The starting design was a 94-residue helical minibinder against a sigma-70 family RNA polymerase sigma factor. It sat with helix 2 across a largely helical face of the target, flanked by helices 1 and 4.

Target sequence: MDSLTNIEYRYLDIVLSKYRHLPSRIARRKLEIETFHATDVNIGGGKTNQVTKRTEWLVERFDSDVKLKGLECQQRAVEATIELLDDTMKRVFELRWIDGYTPEEIAELTNSTVKNTQKRLERIMEIFADYWGWT

Starting binder sequence: SDNYTPEEVQEMLDEVLDEIEEEYEDDDLIMFLLLILITFRRRGLNNYRLLMDMIESFIDNYDDYYEEFEDEGGDAIVMIEIVEDFVFDFAAAN

Computed backbone of the complex, before any changes:
């Protein structure tokens, strides 16, 4: 895999910094879709049949919503990245992109050098870029 | 001549990155500007004045681009598409 440029690493760092907000953004978007279209599902049938048709209709709307699909794509790429990481690298991920520490602070917290910490962060971003389809 | 080598362009872009991060704190604006730099390089553009004019024009109209971004889904793919269209159109007009 070709090395990423400094600009690309900075961009991906910002993308990953927004990860902690993805679950709430996804939940809000689903609620918006459900609420906006709730009155459009009036096809009839009994209460049990109506719930089944509503569920199928909502799945169709979720699958076709560009904003929701984009958020879910990012979430899947981050989750695949985290699953690949060992315990040490998961800790680095959490410190940087969940807790918001700087590379200098992470180096201190993990008893490592800033240089080694930067290499760890860059490796995580390369893995994420690969799963996300960046390039 | 006015043409910069790829290595000279990369150094120029790294310097502009430093300026962007010093001047701005809005993550979304920074992301748009970083994508402009990335797209500029990927398209083989090499003129400093063109780049700085692009950045100035984008910032001057940021509210409109941000509104489009949000209206079309507000995700990374939408941001990339907006930036790619902007860079292509701006370079073609200038």

In the middle, binder M31, L34, L35, L37 and I38 covered a mostly hydrophobic patch that included target I7, Y11, I14, V15 and W134. Around it, binder E21 and R42 formed salt bridges with target R10 and E8, respectively. However plausible, the structures and binding effects here are all computed predictions, not measurements. Each variant was compared with the parent sequence, meaning the best design up to that point.

The first variant was L17A, which shortened a helix 1 leucine resting on target I7. Its predicted effect on binding was neutral, and the parent sequence stayed as it was. The alanine still reached I7, and binder D18 gained a salt bridge to target R10, so the leucine's extra bulk appeared dispensable.

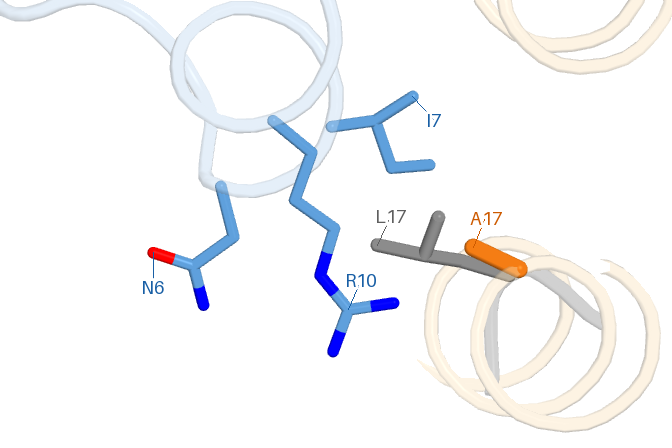
L17A beside target N6, I7 and R10, with the old side chain in gray, the new one in orange and target residues in blue. Throughout, dashed lines are the polar contacts of just the one model drawn; some don't hold up in repeat predictions, and the text doesn't count them.

E21K and L37F came together, reversing the helix 1 charge paired with target R10 and enlarging a helix 2 leucine that touched target I7. Bottom line on the pair: much poorer predicted binding. The variant could not be placed reliably on the target. Lysine may have repelled R10, or phenylalanine may have crowded I7, but the two effects could not be separated.

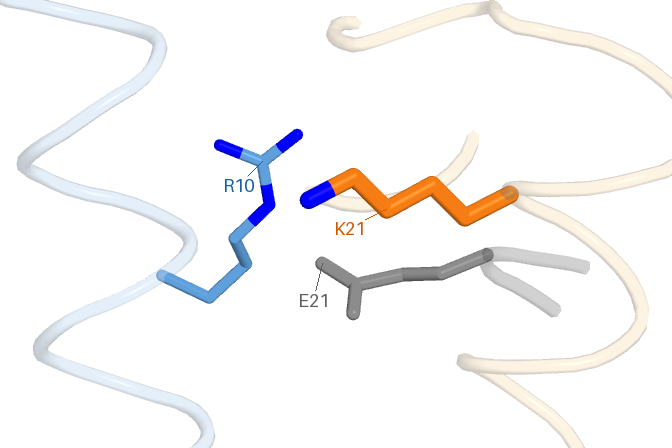
E21K near target R10, with the variant overlaid on the parent's pose.

I38V removed a single carbon from a helix 2 residue nestled among target I7, E8 and W134. Introduced into this binder, it was a major setback for modelled binding. No trustworthy bound arrangement emerged to show why, though such a response to a small trim suggests that close packing mattered here.

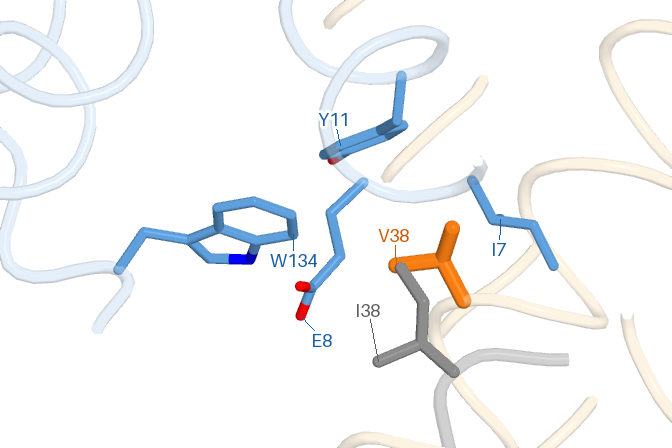
I38V with target I7, E8, Y11 and W134.

Next, L37R put a charge where leucine had touched target I7, while D75L replaced a loop aspartate lying against target G70. For this binder, the combination was predicted to hinder binding severely, and its position on the target became uncertain. Arginine against a hydrophobic side chain is a plausible cost, but the loop change may also have contributed.

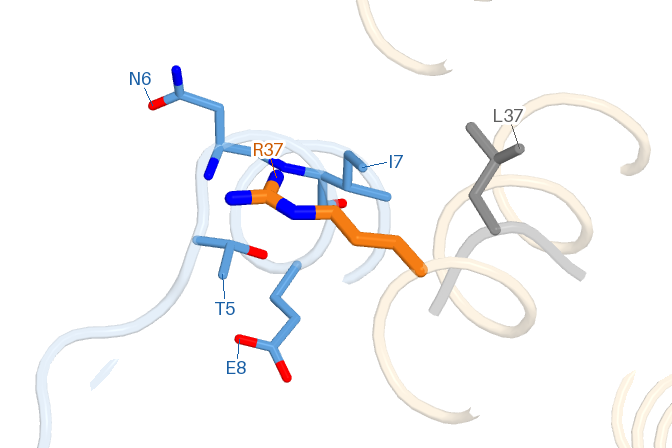
L37R near target T5, N6, I7 and E8, with the variant superimposed on the parent's pose.

L17A, at the contact with target I7, was then combined with I80E, which replaced a helix 4 isoleucine resting on target W134. The computed effect on binding was positive, and both changes entered the parent sequence. E80 stayed against W134 and hydrogen-bonded to both it and target W132. Binder A17 still touched I7, D18 again paired with target R10, and I77 settled onto W132. Since L17A alone had been neutral, I80E probably supplied the gain, with glutamate adding polar contacts that isoleucine cannot make.

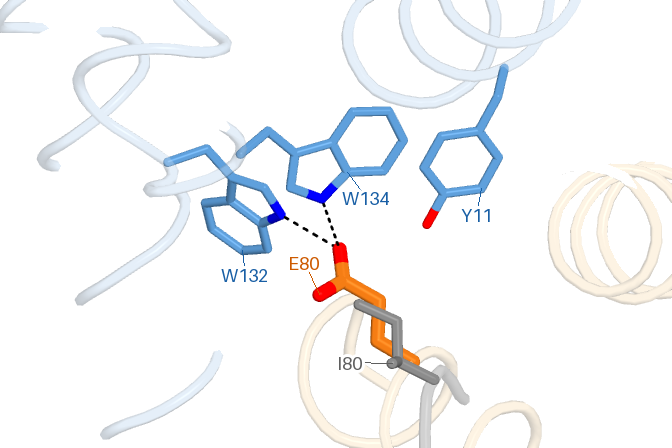
I80E with target Y11, W132 and W134.

D28Y exchanged a helix 2 aspartate, salt-bridged to target K18, for an aromatic residue. Bottom line on D28Y: improved predicted binding, so it was carried forward. The tyrosine lay against K18, while neighbouring binder D27 took over the salt bridge and packed there too. Binder M31 lost its contact with K18, and A76 gained a backbone hydrogen bond to target Q74. The likely benefit was covering the lysine's hydrocarbon stem while still pairing its charge.

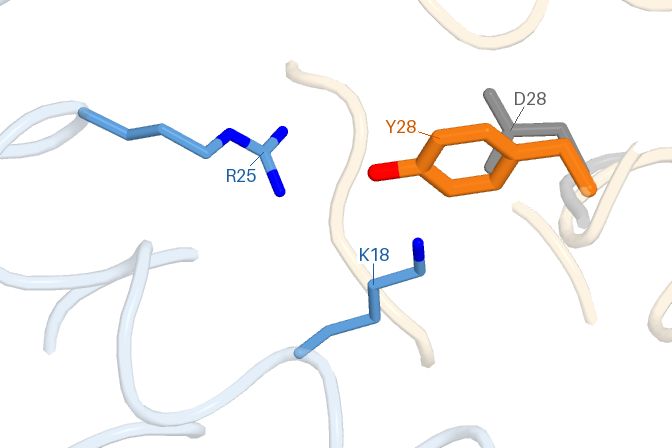
D28Y beside target K18 and R25.

M31S put a small polar residue in place of the helix 2 methionine spanning target Y11, I14 and V15. In the model, this change was a setback for binding. Serine reached only Y11, and binder D27 no longer packed against target I14 or K18. That stretch of target helix seemed to need a long nonpolar side chain over it.

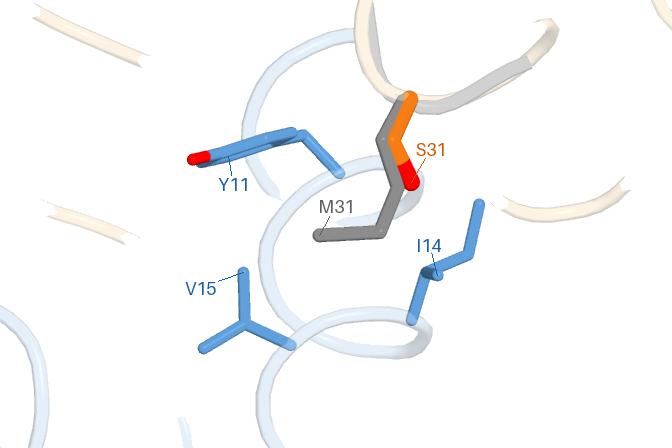
M31S facing target Y11, I14 and V15.

E21Q took the charge off the glutamate paired with target R10 while preserving its shape. For this binder, the change was predicted to be binding-neutral, and it was not kept. Glutamine hydrogen-bonded to R10, which apparently stood in well enough for the salt bridge.

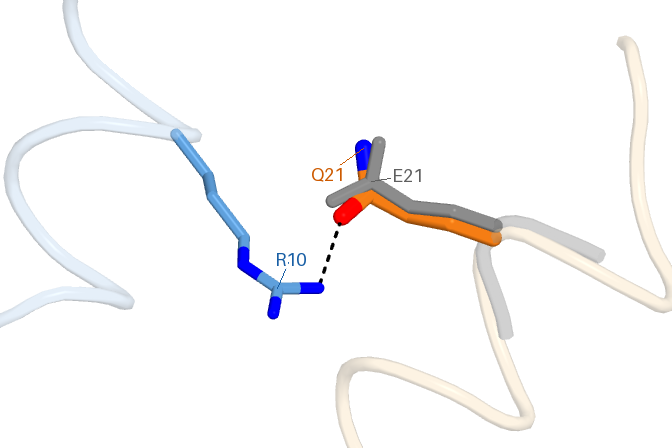
E21Q next to target R10.

E21H replaced the same salt-bridging glutamate with a ring. The modelled effect on binding was again neutral, and E21 stayed. Histidine leaned against target R10, further suggesting that a negative charge was optional here, perhaps because binder D18 also paired with that arginine.

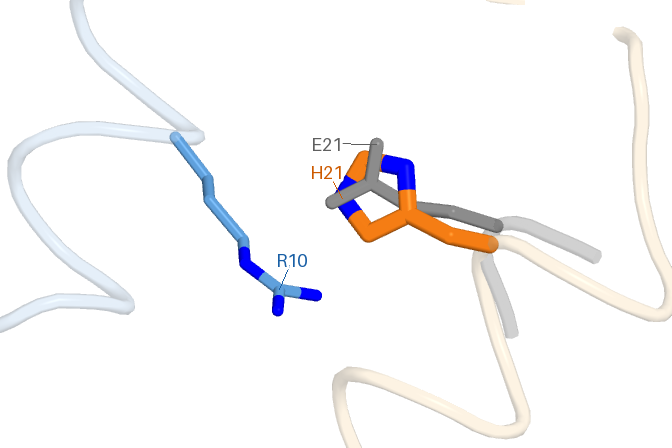
E21H next to target R10.

A76P and E81R both fell in helix 4. The alanine had touched target W132 and made a backbone hydrogen bond to target Q74, whereas the glutamate had no persistent target contact. Bottom line on these two: predicted binding was essentially unaffected, and neither was adopted. Proline kept the alanine's contacts and added target V15, while R81 found no lasting partner. Binder I38 lost contact with target Y11, and binder D71 lost its backbone hydrogen bond to target K67, so gains and losses may have cancelled.

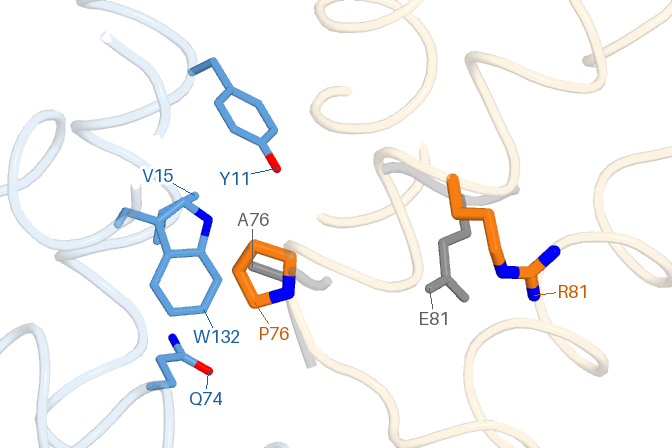
A76P and E81R, shown with target Y11, V15, Q74 and W132.

D14E lengthened a helix 1 acid that only grazed target N6, I7 and R10. Introduced into the parent sequence, it was a neutral change for computed binding and was left out. Glutamate made fuller contact with N6 and I7, but extra packing at this edge seemed to be worth little.

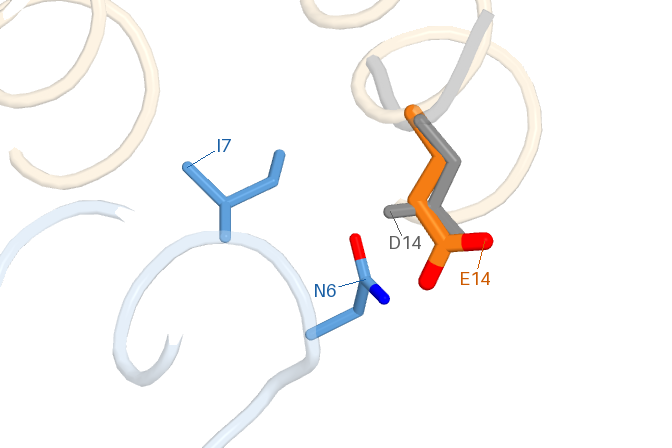
D14E alongside target N6 and I7.

I38Y placed a large aromatic residue where isoleucine now touched target I7, E8, Y11 and W134. The prediction was that it hindered binding. Tyrosine held on to E8 and W134 but lost I7 and Y11, and binder R42 lost both its salt bridge to E8 and its contact with W134. Contacts also shifted along helix 1, where A17 moved from target I7 to R10 and L13 met I7. Taken with I38V, this pointed to a site that fitted isoleucine closely, with neither the smaller nor the larger replacement tolerated.

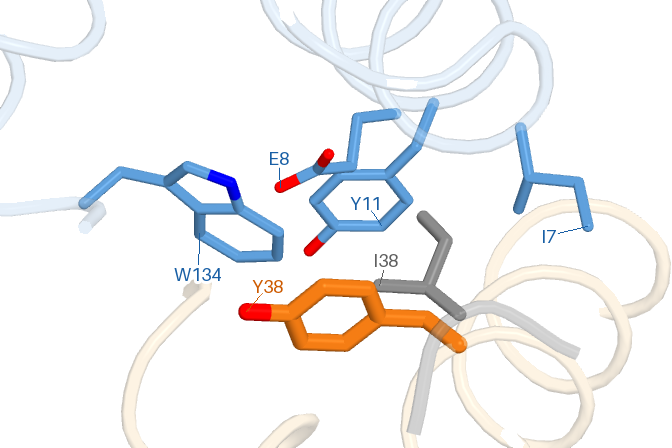
I38Y among target I7, E8, Y11 and W134.

D27W replaced the helix 2 aspartate that lay against target I14 and K18 and paired with the lysine's charge. Its expected effect on binding was negative. Tryptophan touched only I14, and although binder M31 regained contact with K18, the salt bridge was gone. With position 28 already a tyrosine, the acid at 27 was probably worth more than added hydrophobic surface.

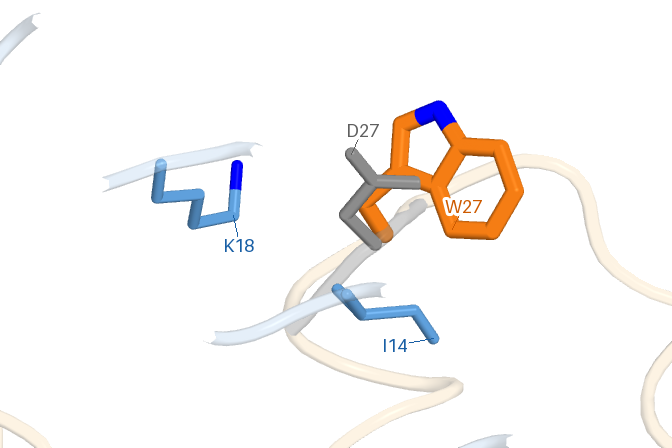
D27W beside target I14 and K18.

E21K and L35K introduced lysines at the salt bridge with target R10 and at a helix 2 leucine contacting target Y11 and W134. Bottom line on the double change: far poorer modelled binding. K21 had no stable target contact, and K35 retained only Y11. Binder R42 came away from target E8 and W134, and binder D71 lost its backbone bond to target K67. Repulsion near R10 and a charge in the aromatic patch were both plausible causes, though neither change was tested alone.

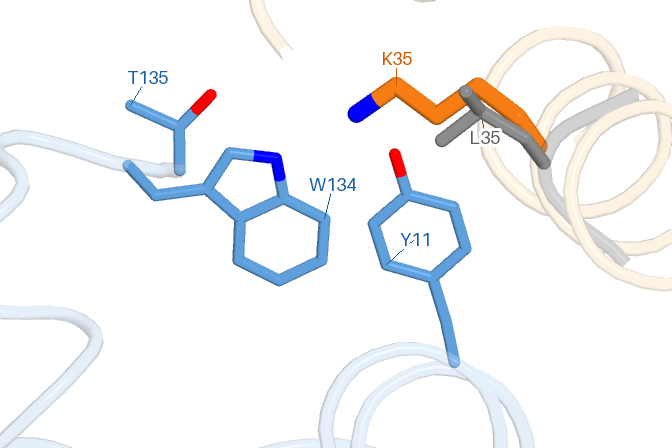
L35K with target Y11, W134 and T135.

L35N, on its own, swapped that leucine against target Y11 and W134 for an uncharged polar residue of similar size. Introduced into this binder, it was a predicted setback for binding. Asparagine stayed against Y11 and hydrogen-bonded to it, and binder E80 also gained a bond to Y11, but position 35 no longer reached W134. The new hydrogen bonds apparently could not replace a nonpolar side chain spanning both rings.

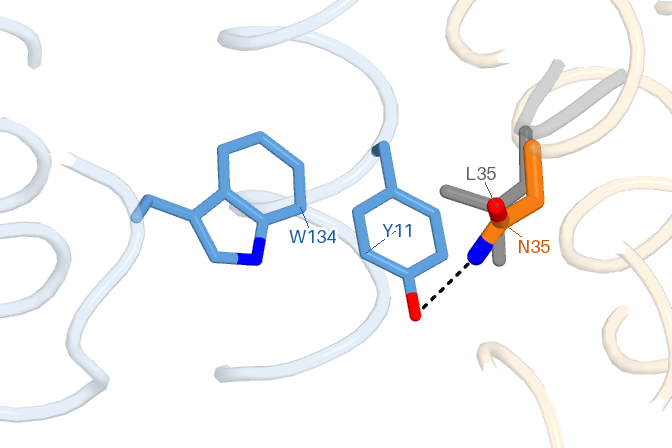
L35N with target Y11 and W134.

L13P changed a helix 1 leucine that only brushed target I7. For this binder, it was computed to hinder binding. Proline actually made closer contact with I7, so the contacts did not explain the result. A likelier cause lay in the binder's own fold, since proline lacks the backbone NH that helps hold a helix together.

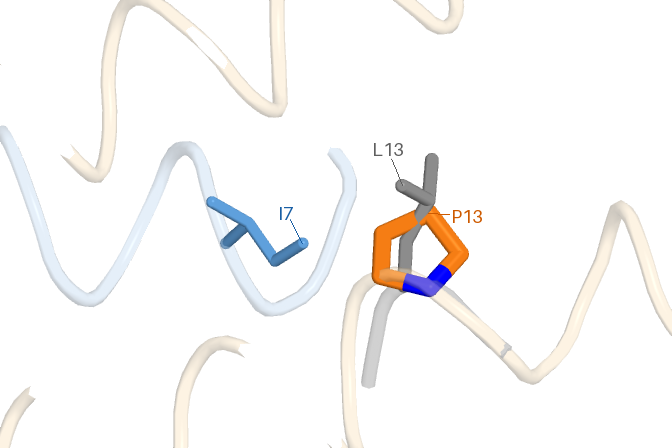
L13P near target I7.

D75S put a small uncharged residue in the binder loop, where aspartate had rested on target G70. The predicted effect on binding was positive, and S75 joined the parent sequence. Serine touched both G70 and target L71. Target R25 also changed partners, giving up a backbone hydrogen bond with binder G74 for a hydrogen bond with Y28 and a salt bridge with E70. The gain may have come largely from this rearrangement.

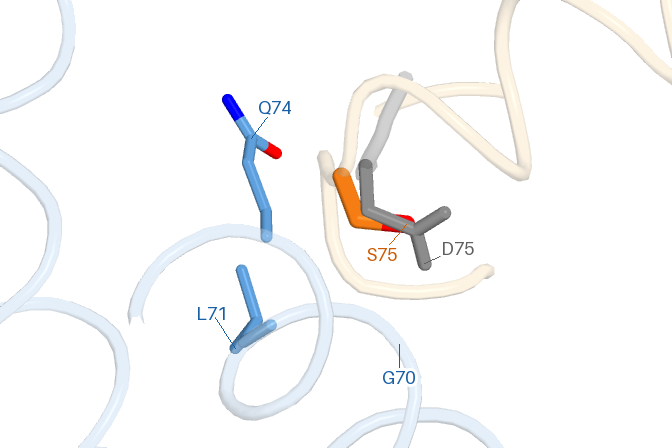
D75S against target G70, L71 and Q74.

E72L changed a helix 3 glutamate that skimmed target K67, and in the same variant S75D restored aspartate where serine touched target G70 and L71. Bottom line on this pairing: poorer predicted binding, so the parent sequence stood. L72 hardly engaged K67, and D75 touched both G70 and L71, but target R25 went back to binder G74 and lost Y28 and E70. This fitted the idea that serine helped through the arrangement around R25, although a cost from E72L could not be excluded.

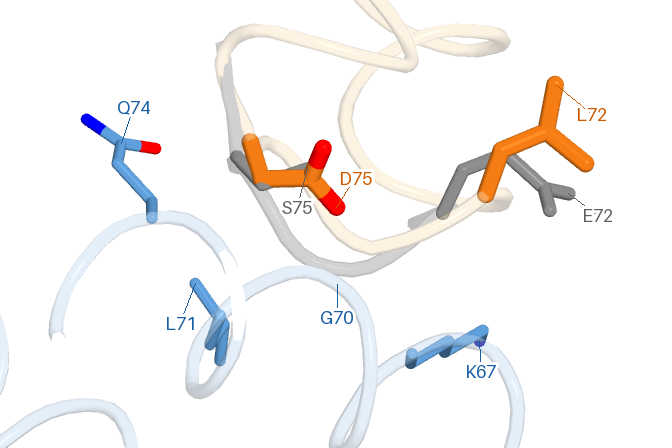
S75D and E72L with target K67, G70, L71 and Q74.

The best design overall therefore carried L17A, D28Y, D75S and I80E. It ranked far above the start in predicted binding, and its interface was modelled with confidence.

Final binder sequence: SDNYTPEEVQEMLDEVADEIEEEYEDDYLIMFLLLILITFRRRGLNNYRLLMDMIESFIDNYDDYYEEFEDEGGSAIVMEEIVEDFVFDFAAAN

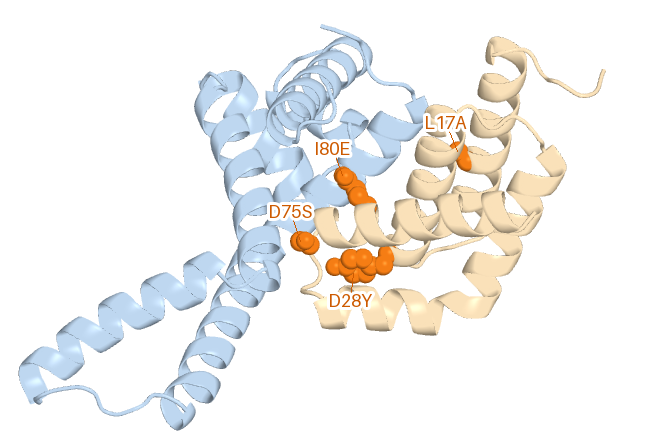
The whole final complex, with the target in pale blue, the binder in pale orange and the side chains that differ from the start as orange spheres.

For this target, the predictions favor a closely fitted hydrophobic face on binder helix 2. That means a long nonpolar residue like M31 over target Y11, I14 and V15, leucine at 35 spanning target Y11 and W134, and isoleucine at 38 reaching from target I7 to W134. Binder I30, L34 and L37 completed that face, although the first two were never varied and L37 was changed only in pairs.

Around that core, they favor side chains matched to the target's polar groups: an acid at binder 27 and tyrosine at 28 for target K18, glutamate at 80 for target W132 and W134, and serine at 75, which went with binder Y28 and E70 engaging target R25. Binder R42 paired with target E8 but was not tested directly. Helix 1 was more forgiving, accepting glutamate at 14, alanine at 17, and glutamine or histidine at 21.

The predictions argue against polar residues at binder 31 or 35, shrinking or enlarging I38, trading the acid at 27 for bulk, and proline within helix 1. Lysine at 21 and phenylalanine or arginine at 37 also look risky, with the caveat that each appeared only alongside another change.